# Mutating a minibinder against hydroxymyristoyl-ACP dehydratase

The target was hydroxymyristoyl-ACP dehydratase from a Myxococcales bacterium.

Target sequence: MSAPLRRDFPTGAPRRERDDDRERVTVAVEVPADMLYFSGHFPGYPILPGVAQLVPLVVGQIRGAWADLERPRRLSRLKFRQPIFPGAQLELQLERRGDAARVQFRLLRDGRTCSEGAVDYTPAAA

Starting binder: SLLFSQLRSENPDDDNEENSSYVLTIVSEKATLEATRRGKKKRFFKQKKGGKEVELTLDEFIAELRKVLKGLPKEVIEDYVEFVRI

Predicted complex (target, then binder):
């Protein structure tokens, strides 16, 4: 294993579904053991940091899903229920109601929630 | 000099969303940095080993954060900085 450490999460194509006023985006996510986020965190017990889950993954995927949501301003109702280990295969669920400036997220493994919360964005100026 | 970092939530099951909070703790050999969010209020602190806790501005905290995280990949450092700015 002499290749450079991996920066980006491998992801599948986003699946977008709409039901009434709710829009849901679902993304398959892989967490390879050679991601740079595991370097030095923690020796003998590597865990994907919450910052890595929230910034490059959750906020990054929201930007791809909704171009009108540009500037995150608040993370709220954060819950970290299960650690995420190297080799994990996850499902990221994003949910937005109408044109709200808020996206709810859940990151699941085998149908069980690992982390969840909401990201609030700066409302668009009129 | 980074010894430990952790992001954890406080009151995650509170019915009132504005009471939910999170704490990012960064521990080094010389100091502990702490970024907190409770509702809409963000606060940032530094405590040198054996010293008193000092509240920092956002910009001061980011400067201290970069010092403590020196040695990690640049992309990881910038993810922490971006998190703190949210």
């Amino acid at each position: 294993m002499s290749a450079p450490l991996r920066r980006d999460f491998p992801t599948g194509a986003p699946r977008r579904e709409r039901d009434d006023d709710r829009e849901r985006v679902t993304v398959a996510v892989e967490v390879p053991a050679d991601m740079l986020y595991f370097s030095g965190h923690f020796p003998g017990y590597p865990i994907l940091p919450g910052v890595a889950q929230l910034v490059p993954l959750v906020v990054g995927q929201i930007r791809g899903a909704w171009a009108d949501l540009e500037r995150p301003r608040r993370l709220s109702r954060l819950k970290f229920r299960q650690p995420i280990f190297p080799g994990a295969q996850l499902e990221l669920q994003l949910e937005r109601r109408g044109d709200a400036a808020r996206v709810q997220f859940r990151l699941l493994r085998d149908g069980r929630t690992c982390s969840e919360g909401a990201v609030d964005y700066t409302p668009a100026a009129a | 000099s980074l010894l430990f970092s952790q992001l954890r939530s406080e009151n995650p099951d509170d019915d009132n969303e504005e009471n939910s909070s999170y704490v990012l703790t960064i521990v080094s050999e010389k100091a502990t940095l702490e970024a907190t969010r409770r509702g809409k209020k963000k606060r940032f602190f530094k405590q040198k080993k054996g010293g008193k806790e000092v509240e920092l501005t956002l910009d001061e905290f980011i400067a201290e954060l970069r010092k403590v995280l020196k040695g990690l990949p640049k992309e990881v450092i910038e993810d922490y900085v971006e998190f703190v700015r949210i």

Every structure and outcome described here came from computational prediction, and none was measured in a laboratory.

## The helix and strand facing target V51 and R73–F80

The starting binder served as the first template. Its Y80, in the second helix, rested against target V51, and the first mutant was Y80A. This ranked far worse, and the binder could no longer be placed reliably on the target. The large ring probably filled hydrophobic space that a methyl group could not.

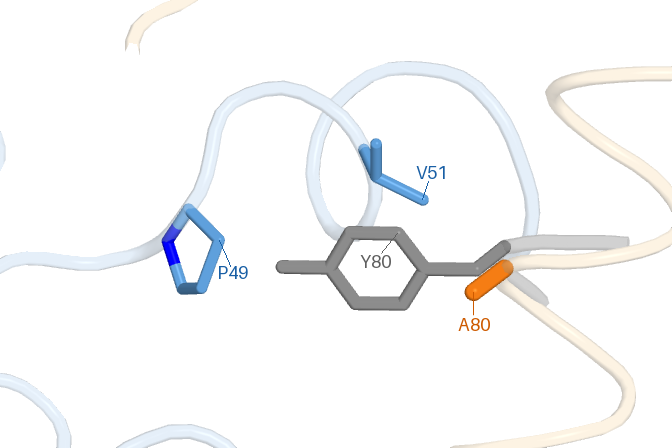
Y80A laid onto the template's pose, with the old side chain in gray, the new one in orange, and target P49 and V51 in blue. Here and below, any dashes link polar atoms that lie close in one sampled model; some don't hold up in repeat predictions, and the text doesn't count them.

I86A shortened the binder's C-terminal residue, which lay against target P72, R73 and R74. The mutation was predicted to be highly damaging. Alanine only grazed the arginines and no longer reached the proline. Arginine has a long hydrocarbon stem, so even this charged patch seemed to reward some aliphatic bulk.

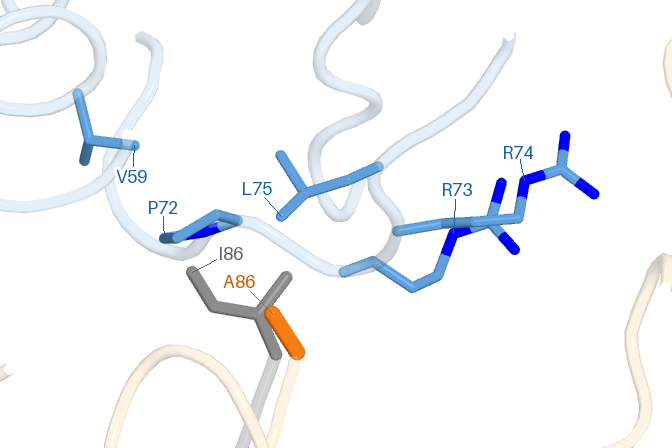
I86A beside target P72, R73, R74 and L75.

S9R/Y80T changed binder S9, a first-strand residue that touched target L78 and hydrogen-bonded to its backbone, along with the tyrosine facing target V51. The pair ranked far below the template, with no dependable binding pose. Given Y80A, losing the ring could have been enough, so the arginine's effect remained unknown.

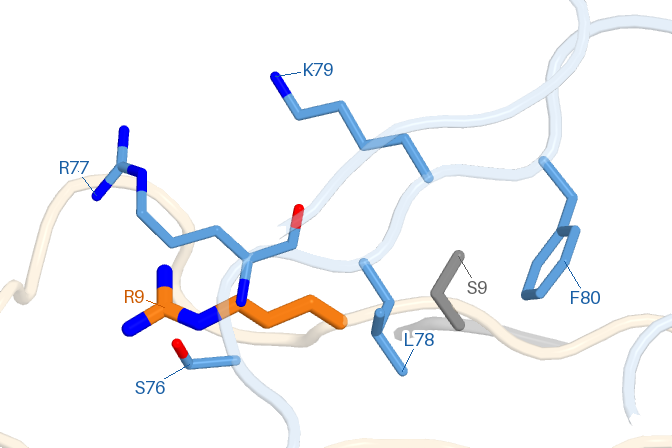
S9R shown with target S76 through F80.

Binder L7, also in the first strand, sat against target G50 and F80. L7K was predicted to weaken binding. The lysine found no stable partner, the binder shifted, and the contacts of binder S9 with target L78 and of binder P12 and D13 with target K79 disappeared. A charged group was probably a poor match for this nonpolar surface.

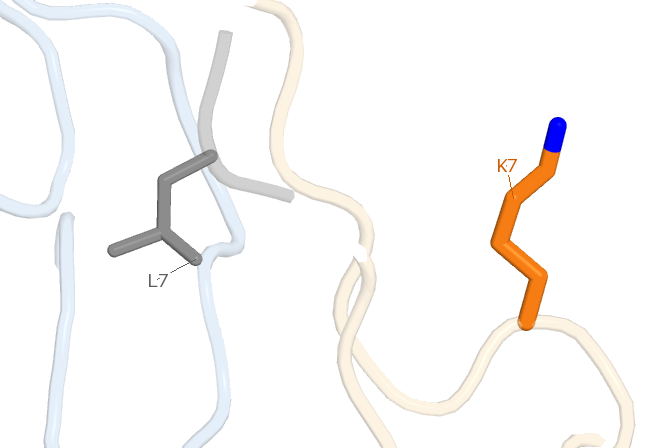
L7K, with the old binder laid onto the new pose and no target residue near enough to be drawn.

I86V removed a single carbon from the isoleucine beside target P72, R73 and R74. It was predicted to be tolerated, with no gain to justify changing the template. Valine kept the same partners, suggesting that a branched side chain supplied the packing that alanine had lacked.

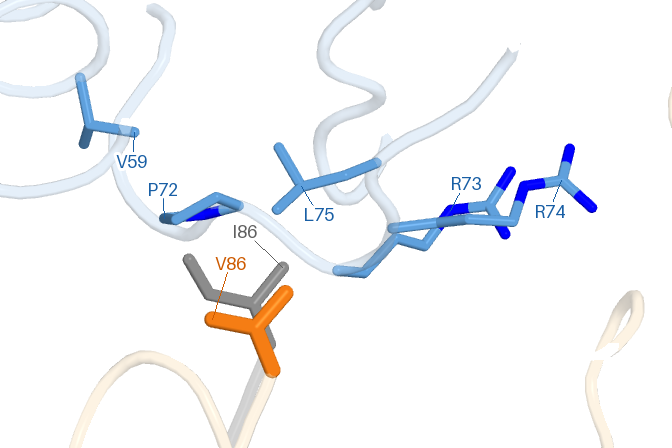
I86V next to target P72, R73, R74 and L75.

L7Y put an aromatic ring in place of the leucine on target G50 and F80. The mutant ranked far worse. Tyrosine retained those contacts and even added packing and a backbone hydrogen bond with target V51, but binder S9 stopped packing against target L78. The larger ring may have disturbed the strand's fit; together with L7K, this suggested that both size and polarity mattered here.

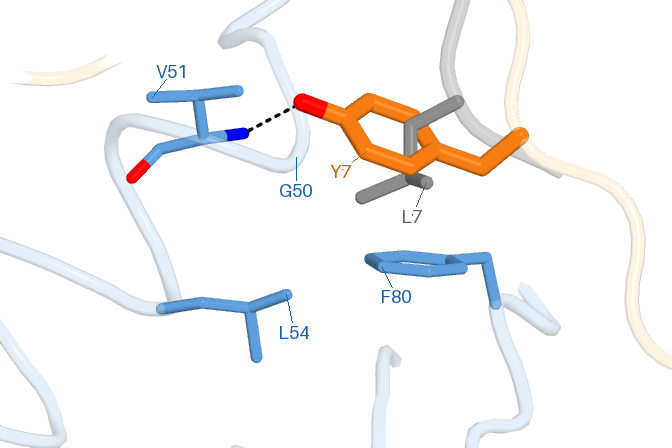
L7Y among target G50, V51, L54 and F80.

## The target loops around R7, L36 and H41

P73L/E75Y replaced a binder loop proline touching target L36 and a second-helix glutamate touching target R7. The prediction was for much weaker binding. Tyrosine stayed against R7, whereas leucine only brushed target L5 and L36. The pose moved, and binder P12 and D13 lost target K79. Proline may have held the loop in shape ahead of the helix, although the two mutations were not separated.

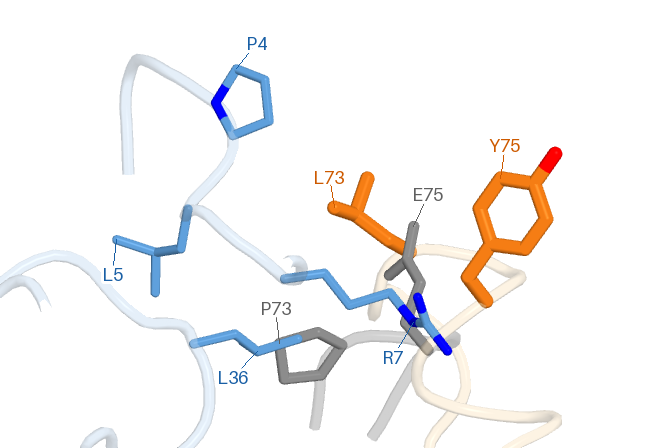
P73L/E75Y near target L5, R7 and L36.

E75Q removed the charge from the glutamate lying on target R7. Its rank was essentially unchanged, and it was not kept. Glutamine hardly reached R7, while binder E17 gained a salt bridge with target R77 elsewhere. The negative charge at binder position 75 appeared dispensable.

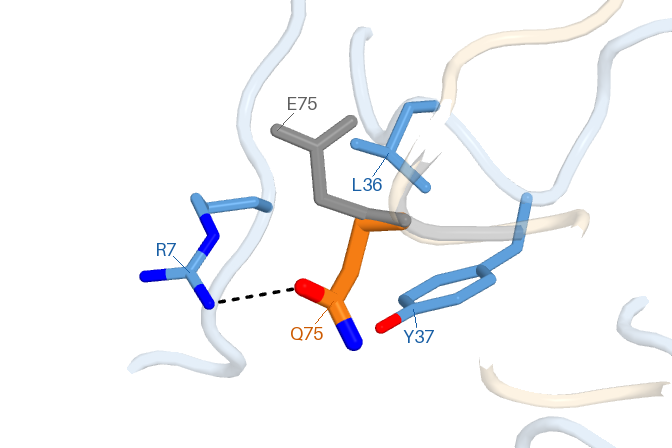
E75Q with target R7, L36 and Y37.

Binder S5, in the first strand, made only glancing contact with target H41 and F42. S5L was predicted to be advantageous and became the new template. Leucine touched those residues just as lightly, though binder E75 now also reached target L36. A nonpolar side chain may have suited the aromatic surroundings, but the contacts did not clearly explain the gain.

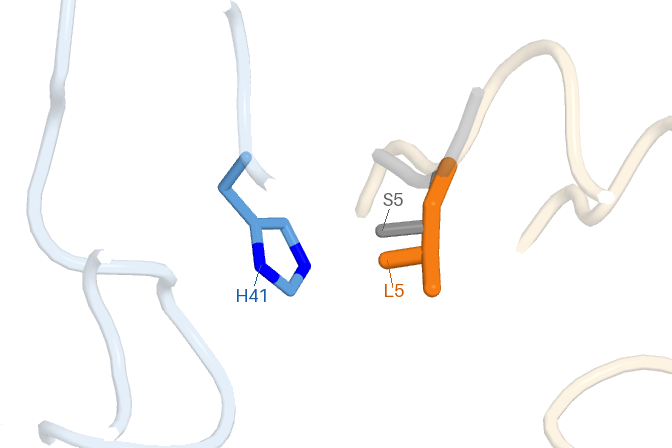
S5L beside target H41.

## The surface from target Y37 and V51 to L75

Y80V/I86Y exchanged the ring on target V51 for valine and put tyrosine in place of the terminal isoleucine, which in this template touched target P72 through L75. The combination was predicted to be severely damaging, and no trustworthy placement emerged. Every mutant lacking binder Y80 had behaved this way, which pointed to the missing ring, although crowding at position 86 could have contributed.

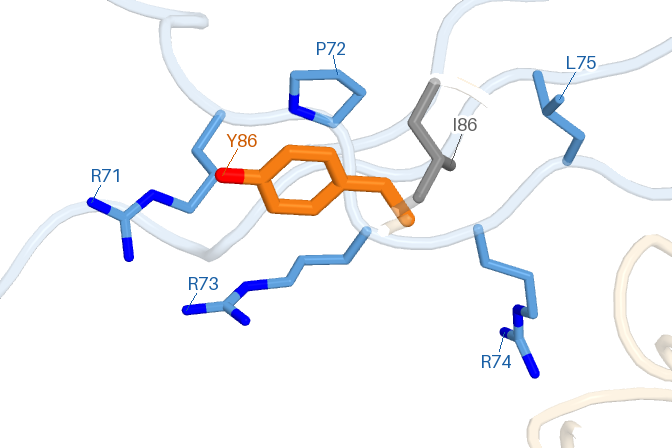
I86Y laid onto the template's pose, with target R71 through L75.

In Y22S/D79E, the original second-strand tyrosine covered target L75 and L78, while the helical aspartate hydrogen-bonded to target Y37 and lay against V55 and P56. This mutant fell far behind the template. Glutamate preserved the aspartate's contacts, but serine scarcely reached target L78. Binder S9 also lost its hold on L78, and binder D14 lost a backbone hydrogen bond with target R77. Uncovering the leucines seemed the likelier cause, though neither mutation was tested alone.

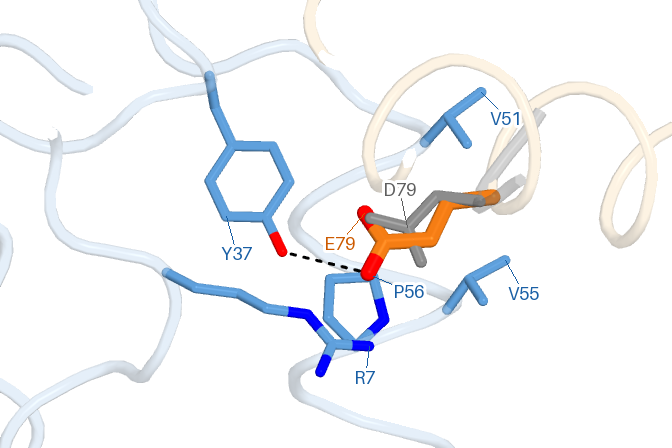
D79E among target Y37, V55 and P56.

## The basic edge from target R73 to K79

K40R altered a binder loop lysine that only skimmed target R74. It ranked level with the template and was set aside. Arginine sat near the like charges of target R73 and R74, and binder D14 and S20 lost hydrogen bonds with target R77. These changes carried no evident cost, perhaps because the position was peripheral and already positive.

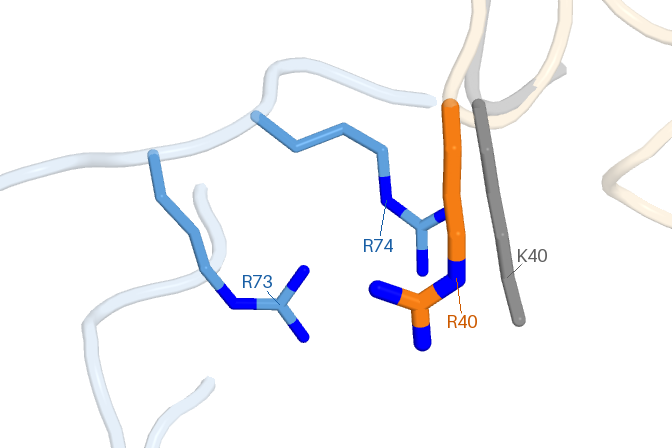
K40R near target R73 and R74.

S9A removed the hydroxyl from the serine that touched target L78 and bonded to its backbone. The mutation was predicted to be tolerated, and the template stayed as it was. Alanine still rested on L78 without the hydrogen bond, while the links from binder D13 to target K79 and binder D14 to target R77 disappeared. A small side chain apparently sufficed.

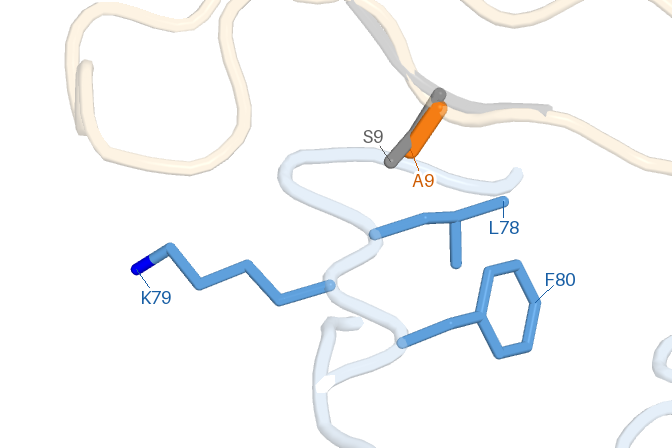
S9A beside target L78, K79 and F80.

E17P/R37E changed two charges. Binder E17, in a loop, formed salt bridges with target R74 and R102 and touched R77; binder R37, in the third strand, lay against the similarly charged target R74. The ranking hardly moved, so neither mutation was retained. Proline's backbone hydrogen-bonded with target R74, and glutamate made only faint contact with R74 and L75. Nearby contacts reshuffled, with binder D15 replacing D13 as the salt-bridge partner of target K79. Relief of repulsion may have offset the lost bridges.

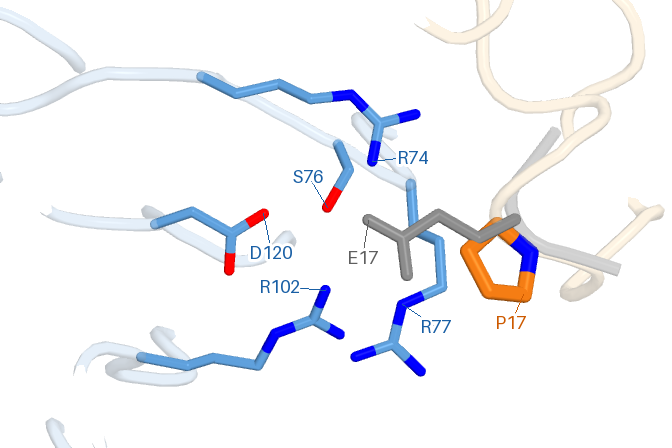
E17P with target R74, R77 and R102.

S9A/S20D combined the change at the serine on target L78 with one at a loop serine hydrogen-bonded to the backbone of target R77. The pair was predicted to strengthen binding, and both mutations entered the template. Aspartate kept the hydrogen bond and added packing against R77, while alanine stayed on L78; binder P12 and D13 lost target K79. Because S9A alone had been neutral, S20D probably supplied the benefit, at least in this pairing. Its negative charge plausibly suited the basic edge.

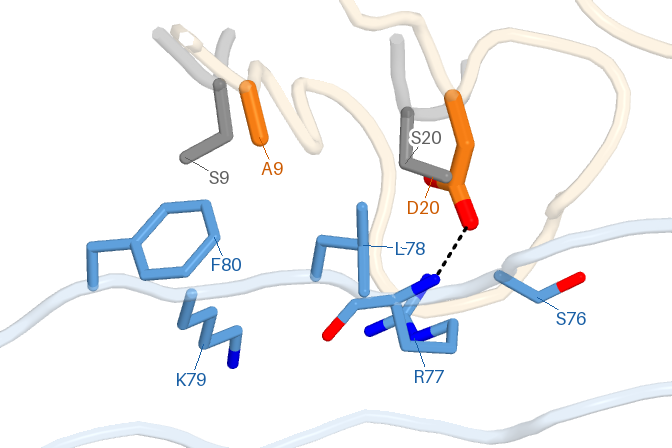
S9A/S20D along target S76 through F80.

## The rim at target R7 and L36

P73S/E75D replaced the proline on target L36 and shortened the glutamate touching target R7 and L36. It ranked worse and was dropped. Aspartate formed a salt bridge with R7, and binder D20 gained contact with target S76, but little packing remained between the mutated residues and L36. As with P73L/E75Y, losing the proline was a plausible cause that was never isolated.

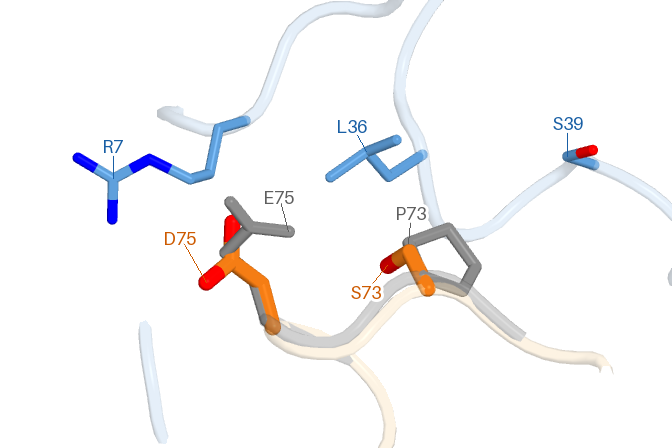
P73S/E75D near target R7, L36 and S39.

## The whole interface

The best design overall carried S5L/S9A/S20D. It ranked far better than the starting binder, and its interface was predicted with confidence.

Final binder: SLLFLQLRAENPDDDNEENDSYVLTIVSEKATLEATRRGKKKRFFKQKKGGKEVELTLDEFIAELRKVLKGLPKEVIEDYVEFVRI

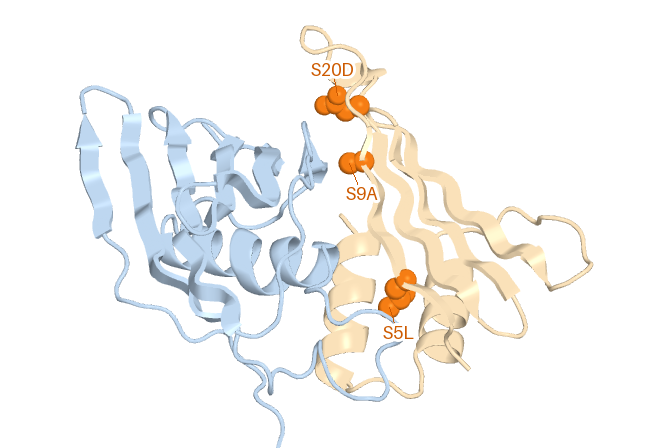
The final complex, with the target in pale blue, the binder in pale orange and the S5L/S9A/S20D side chains as orange spheres.

The predictions favored a binder anchored by well-fitted hydrophobic side chains: tyrosine at position 80 against target V51, leucine at 7 against target G50 and F80, and isoleucine or valine at 86 against target P72–R74. Binder Y22 over target L75 and L78, and binder P73 on target L36, also looked worth preserving, though that evidence came only from double mutants.

Around these anchors, the predictions favored leucine at binder position 5, a small residue at 9, and aspartate at 20 facing target R77. They argued against shrinking binder Y80, trimming I86 to alanine, or placing lysine or tyrosine at 7. Several polar links to target R77 and K79 appeared expendable, and a new hydrogen bond or salt bridge did not ensure a better rank when packing was lost.